Variants of a minibinder against an HTH cro/C1-type domain-containing protein

The target is an HTH cro/C1-type domain-containing protein from Pseudomonadota.

Target sequence: MTAKSKFKSPAFEAIHSAASGLFSVDAIPQETMRNFDKACLNNVDDLQPIEIKALREKLNVSQPVFASYLNTSVSTVQKWESGVKRPSGLALKLLTVVRKHGLKVLV

Starting binder: HSEYPTEAEEADIERQAEELRKDIKMAEWLYGMNRAQFKKYKAQGNFAMARAHRNHMKNATKAKKHFQIQIPLLLQ

Every structure and outcome here is computed, and none has been measured in an experiment.

The starting binder is our reference until a variant outranks it, and only then are replacements kept. Its A63 rests against target A11 and I15, while L74 touches target V84 and K85 and makes a backbone hydrogen bond to K79. Could A63F+L74E weaken the interaction? Yes, it likely weakens it greatly. No reliable bound arrangement emerges. Phenylalanine may crowd a space suited to alanine, or glutamate may spoil leucine's nonpolar packing.

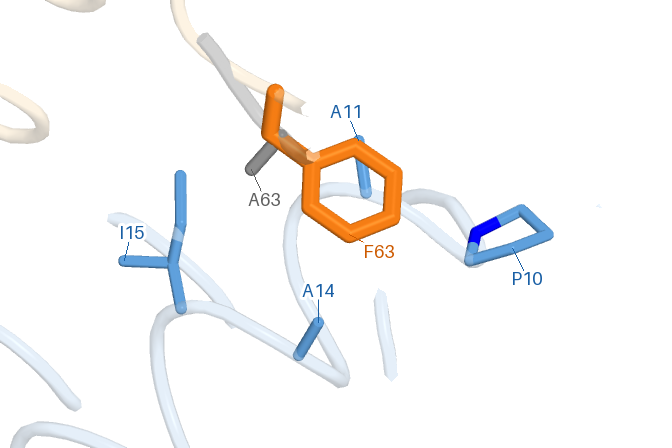
A63F near target P10, A11, A14 and I15, with the old side chain gray, the new one orange and target residues blue. Each close-up shows one of several predicted models, with close polar atoms joined by dashes; the text follows the consensus of the predictions, so the two can differ.

Binder L30 nestles among target I15, A18, A19 and F36, whereas L75 has no lasting contact. How would binding shift with L30G+L75E? It would likely weaken sharply. Neither new residue engages the target, and binder D12 loses its salt bridge to target K85. Glycine plausibly leaves a hole in the hydrophobic patch, though L75E may contribute.

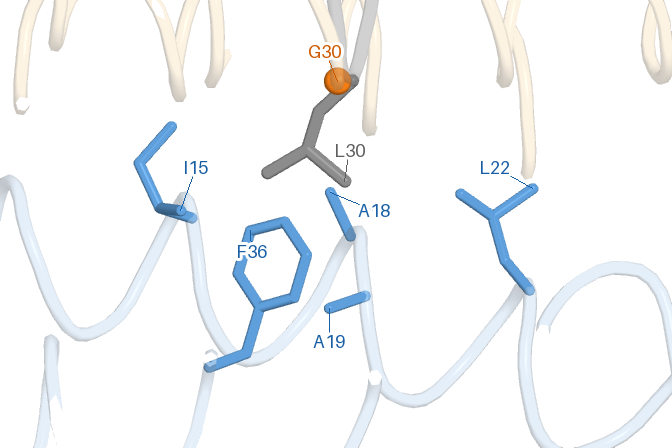
L30G with target I15, A18, A19, L22 and F36.

On the binder's first helix, I13 touches target K85 and Q37 touches target A27. Would I13M+Q37E be preferred over the reference? No; neither is predicted to bind better. Both new side chains keep those partners, suggesting some latitude at each position.

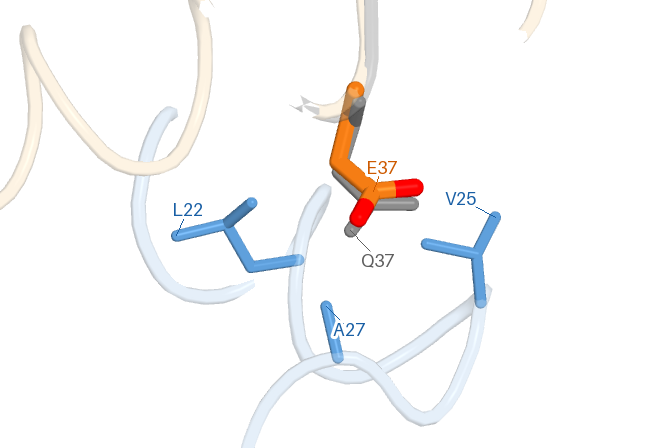
Q37E with target L22, V25 and A27.

Binder R15 hydrogen-bonds to target S88, and H53, on the second helix, grazes target G21, L22 and V25. Could R15E+H53F weaken the interaction? Unlikely; it should stay similar. The hydrogen bond disappears while phenylalanine settles against all three neighbors. The effects may cancel, or both may be small.

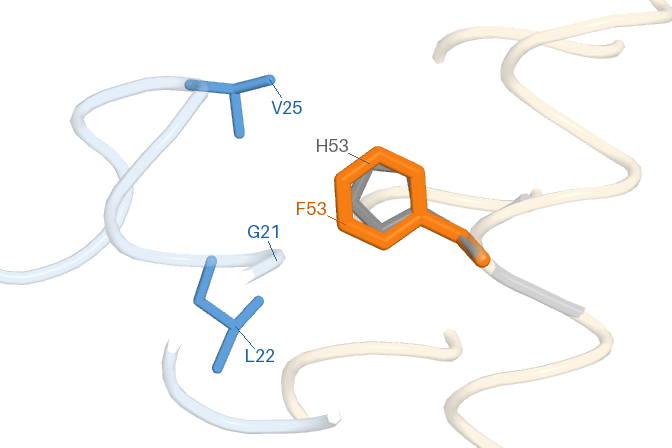
H53F with target G21, L22 and V25.

At the binder's tip, H1 lies against target S68. How would binding shift with H1L+H53L, which also replaces the loosely engaged H53? It would probably not shift. Neither leucine holds a contact, though binder M49 and H56 pick up target V25 and S17, respectively. Neither replaced histidine appears essential.

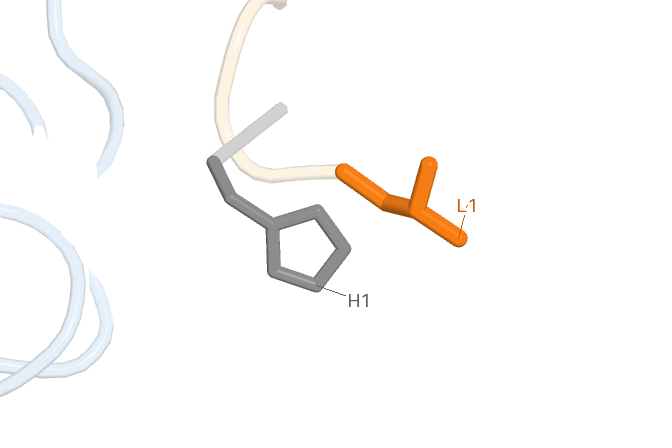
H1L, with the old binder laid onto the new pose and no target residue close enough to draw.

Binder K39 has no regular partner, and H53 only skims the target. Would K39E+H53F be preferred? No; predicted binding is about equal. E39 stays unengaged and F53 again meets target G21, L22 and V25, while binder H1 and W29 lose target S68 and I28. Extra packing at position 53 seems to buy little.

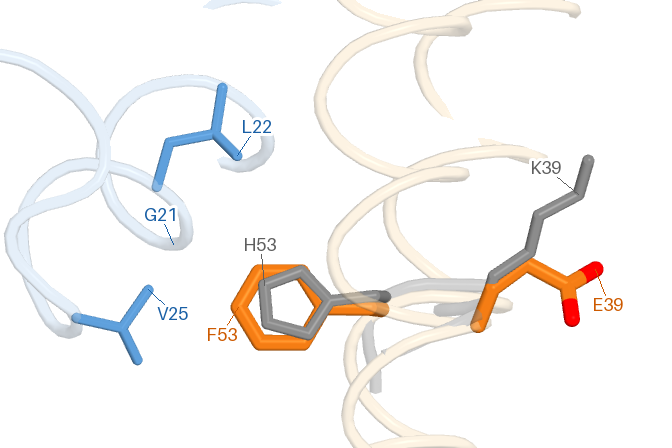
H53F and K39E with target G21, L22 and V25.

Binder S2 brushes target T72, S73 and V74, and N34 leans on target L22. Could S2N+N34H weaken the interaction? Unlikely; it should hold steady. N2 meets target S73, and H34 keeps L22 while adding packing and a hydrogen bond to the A18 backbone. Losses elsewhere, including binder N59's contact with target A14, may offset these gains.

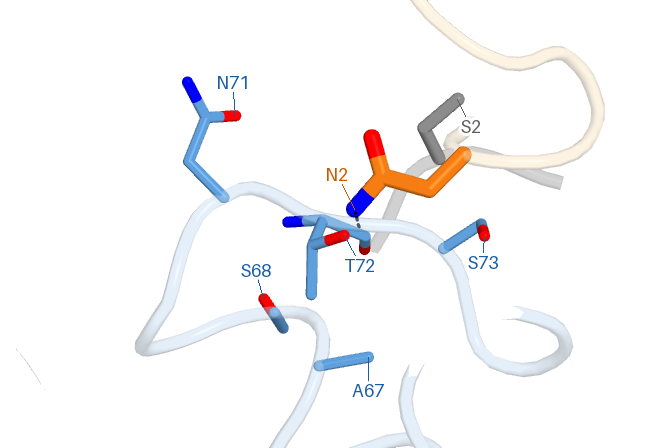
S2N with target A67, S68, N71, T72 and S73.

Binder D12 forms a salt bridge with target K85 and a hydrogen bond with S88; N34 adjoins target L22. How would binding shift with D12E+N34R? It would likely fall steeply. E12 merely touches target S88, and binder R15 also loses its bond there. R34 keeps target L22 and bonds to the A18 backbone. The lost polar links or arginine's bulk and charge could be responsible.

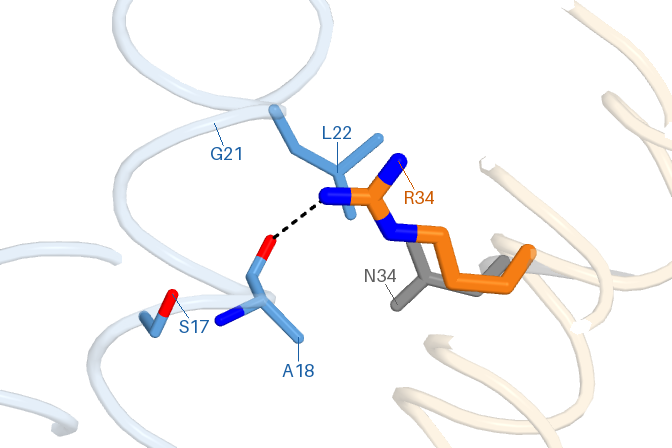
N34R with target S17, A18, G21 and L22.

Binder D23 touches target F12, and L30 fills the hydrophobic patch around target I15 and F36. Would D23H+L30K be preferred? No, the reference is predicted to bind far better. The binder docks differently, with H23 against target I28, T32 and F36, and K30 just reaching target D26 and A27. The cost of burying a charge may drive this move.

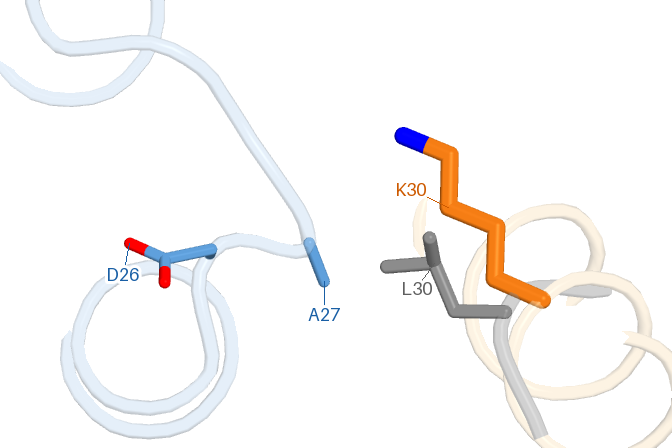
L30K with target D26 and A27, the old binder laid onto the new pose.

Binder P5 and Y41 make glancing contact with target S73 and V25, respectively. Could P5I+Y41S weaken the interaction? Unlikely; little change is expected. Isoleucine remains marginal and serine lets go, while binder M49 takes up target V25. Both positions appear peripheral.

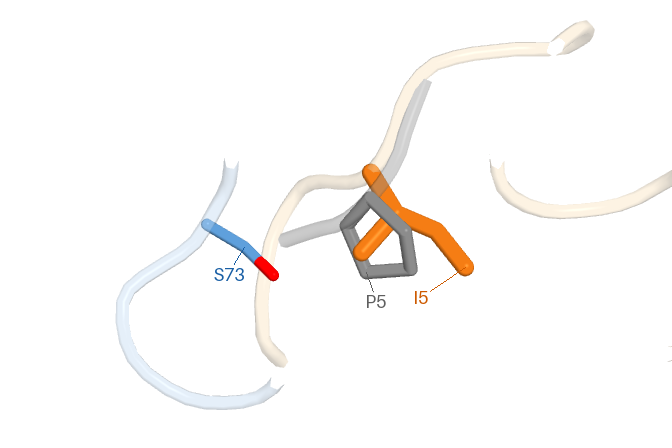
P5I with target S73.

Binder Q37 meets target A27, and H56 lies over target A18 and G21. How would binding shift with Q37M+H56N? Probably very little. Methionine adds target V25, while asparagine keeps A18 and trades G21 for hydrogen bonds to the side chain and backbone of S17. Polar bonding may stand in for the ring's packing.

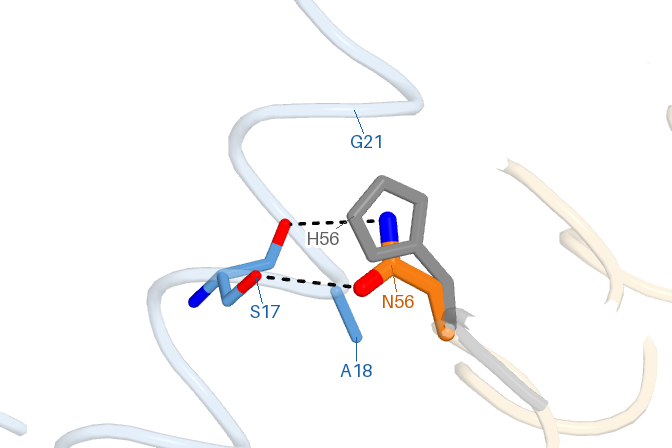
H56N with target S17, A18 and G21.

The binder's own A27 scarcely reaches target I15, while its Q37 touches the target's A27. Would A27Y+Q37L be preferred? No, the reference should bind much better. The variant has no dependable pose from which to read contacts. Since position 37 has accepted glutamate and methionine, crowding by tyrosine is the likelier cause, though it is not tested alone.

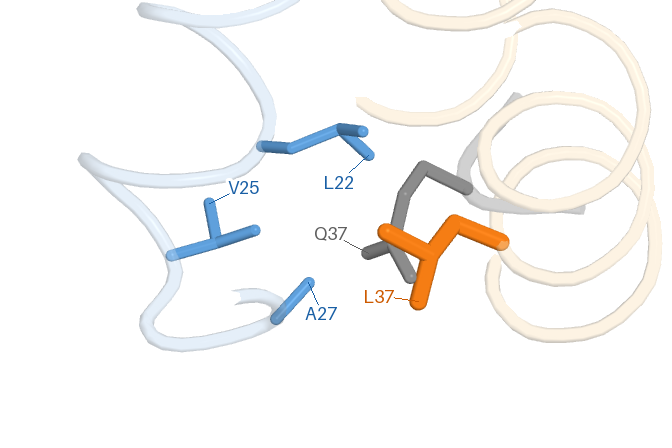
Q37L with target L22, V25 and A27.

Binder E9 hydrogen-bonds to target T72, and L30 sits among target I15, A18, A19 and F36. Could E9K+L30F weaken the interaction? Yes, and probably severely. Again the binder cannot be placed with confidence. A rigid ring may not fit where leucine does, despite being hydrophobic, and the charge reversal may disrupt the T72 bond.

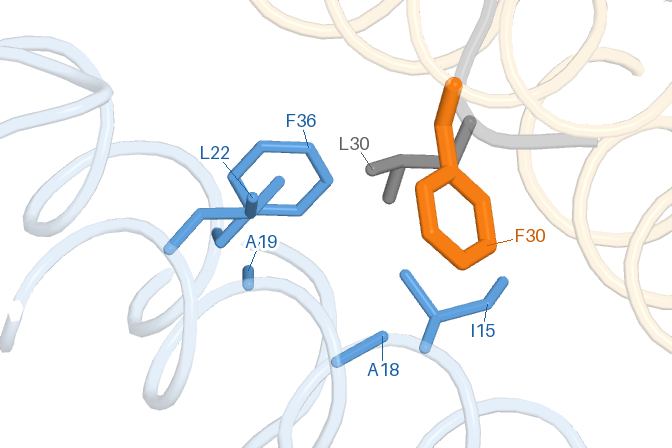
L30F with target I15, A18, A19, L22 and F36.

Binder H1 contacts target S68, and M33 contacts target L22. How would binding shift with H1Y+M33N? It would probably stay level. Both contacts survive, although binder R15 loses its bond to target S88. Position 33 apparently does not demand a long nonpolar side chain.

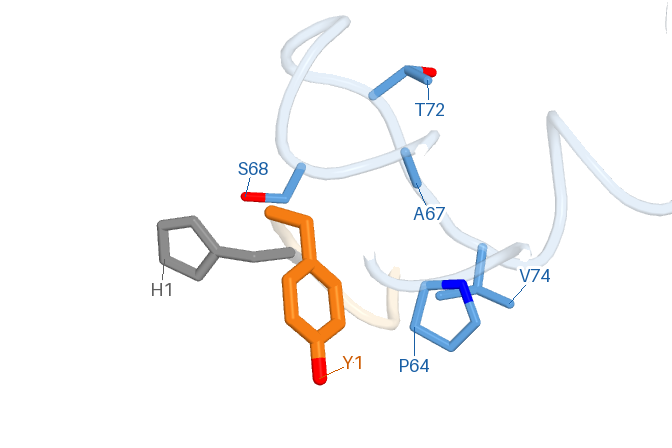
H1Y with target P64, A67, S68, T72 and V74.

Binder D12 and R15 both bond to target S88, and D12 also pairs with target K85. Would D12E+R15E be preferred? No; neither it nor the reference has a predicted edge. E15 disengages, but E12 keeps the salt bridge and hydrogen bond. Glutamate can evidently serve here, which points suspicion for the earlier D12E+N34R loss toward the arginine or the combination.

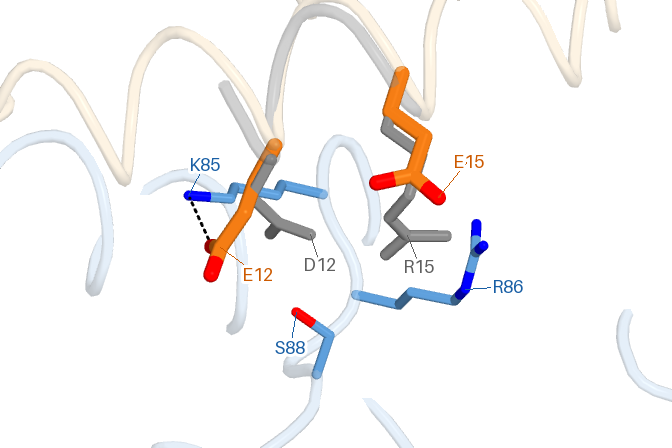
D12E and R15E with target K85, R86 and S88.

Binder K42 has no stable contact, while H66 on the second helix touches target A11. Could K42F+H66M weaken the interaction? Unlikely; it should strengthen it, and this variant becomes the reference. M66 covers target P10 as well as A11, F42 stays unengaged, and binder D12 and R15 lose their bonds to target S88. Flexible, nonpolar methionine plausibly suits this proline and alanine surface, although an indirect contribution from F42 remains possible.

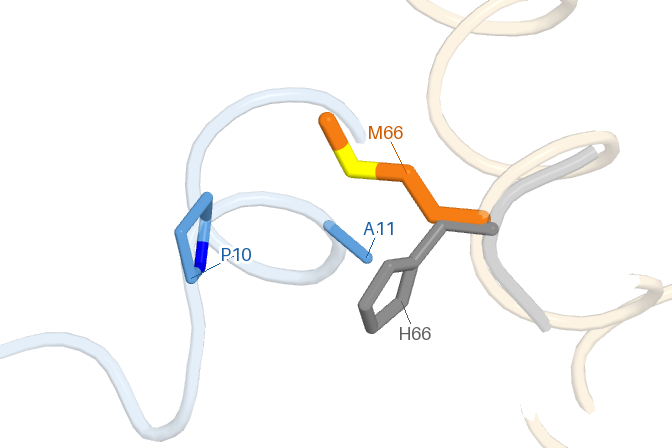
H66M with target P10 and A11.

In this new reference, I13 lies along target K85, and the terminal Q76 bonds through its backbone to target K79. How would binding shift with I13N+Q76W? It would probably strengthen, so both replacements join the reference. N13 adds a hydrogen bond to target K85, W76 keeps the K79 bond, and binder E3 gains a backbone-to-backbone bond with target S75. An amide can accept a bond from lysine as isoleucine cannot, which may explain the gain, but tryptophan could share the credit.

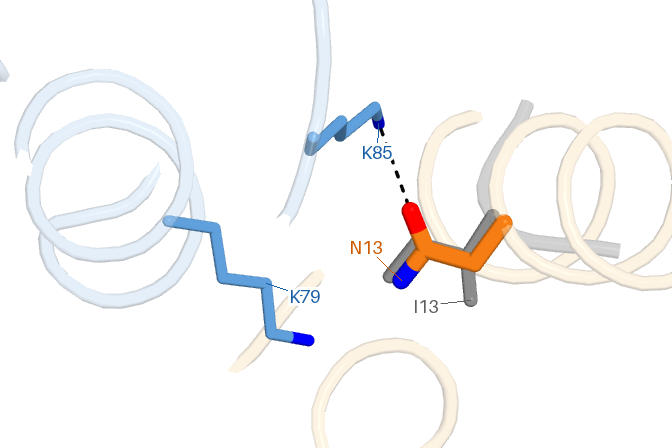
I13N with target K79 and K85.

Binder N34 now bonds to the backbone of target A18 and touches L22, while A63 still faces target A11 and I15. Would N34Y+A63I be preferred? No, the reference is expected to bind far better. Y34 keeps its partners and also presses on A18, but I63 loses target A11 and binder L30 loses target A18. The larger side chains may wedge the helices apart, consistent with the losses in variants carrying A63F or N34R.

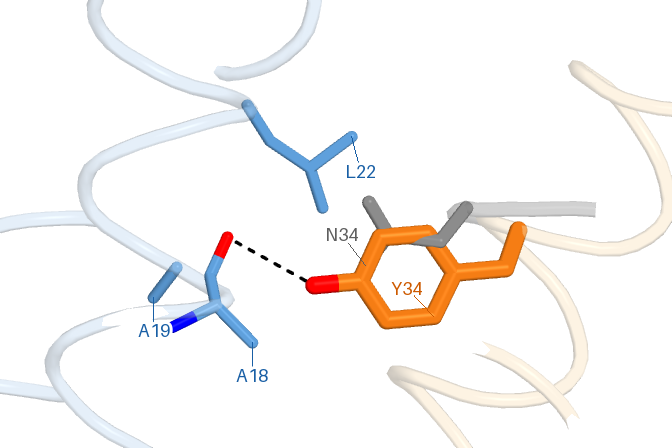
N34Y with target A18, A19 and L22.

Binder D12 and N13 hold target K85 by a salt bridge and a hydrogen bond, respectively. Could D12L+N13E weaken the interaction? Yes, it likely does, and the reference stays. L12 only grazes target S88, while E13 forms salt bridges with target K79 and K85. Binder H1, S2 and E3 lose their links to target S68, V74 and S75. The new charge pairs apparently cannot repay those losses and the missing aspartate.

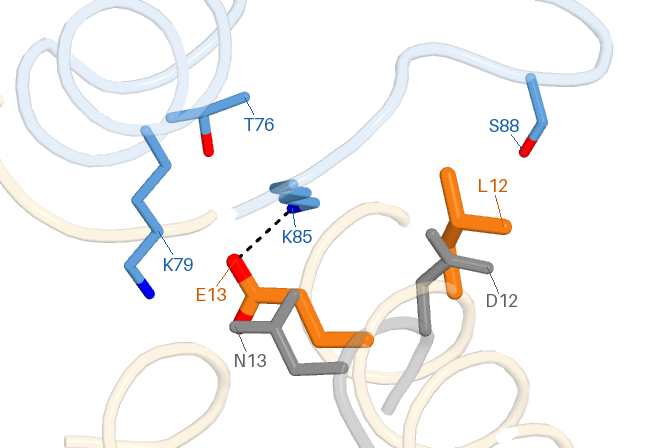
N13E and D12L with target T76, K79, K85 and S88.

The best design overall carries I13N+K42F+H66M+Q76W. It has a confidently modelled interface and is predicted to bind far better than the start.

Its sequence: HSEYPTEAEEADNERQAEELRKDIKMAEWLYGMNRAQFKKYFAQGNFAMARAHRNHMKNATKAKKMFQIQIPLLLW

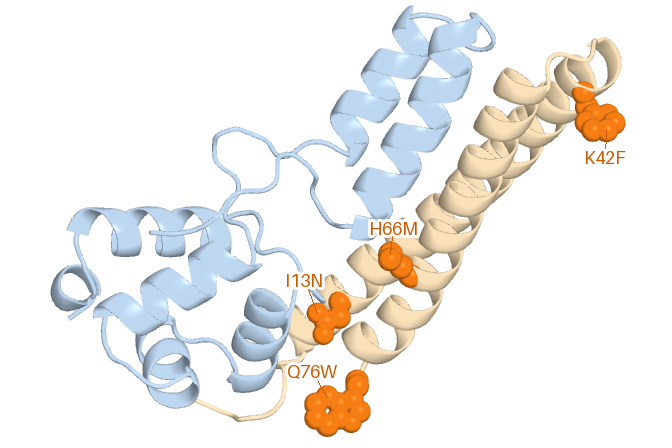
The whole final complex, target pale blue and binder pale orange, with side chains that differ from the start as orange spheres.

What, then, does this target want? The predictions favor well-fitted nonpolar side chains against its helical face. Binder M26, W29 and L30 cover the patch around target I15, I28 and F36, while binder A63, M66 and F67 cover target P10, A11, F12 and I15. Leucine at 30, alanine at 27 and 63, and a modest polar residue such as asparagine or histidine at 34 are the safest binder choices.

Around target K85, the predictions favor an acid at binder position 12 and a neutral hydrogen-bond acceptor at 13. They also retain binder E9 against target T72, binder L73 and L74 against target V84, and backbone bonds from both ends of the binder. Binder positions 1, 15 and 53 appear forgiving. Because the replacements come in pairs, the cautions are inferences: avoid emptying, charging or enlarging position 30, adding bulk at 27 or 63, putting very large residues at 34, removing the acids at 9 and 12, or placing a charge at 74.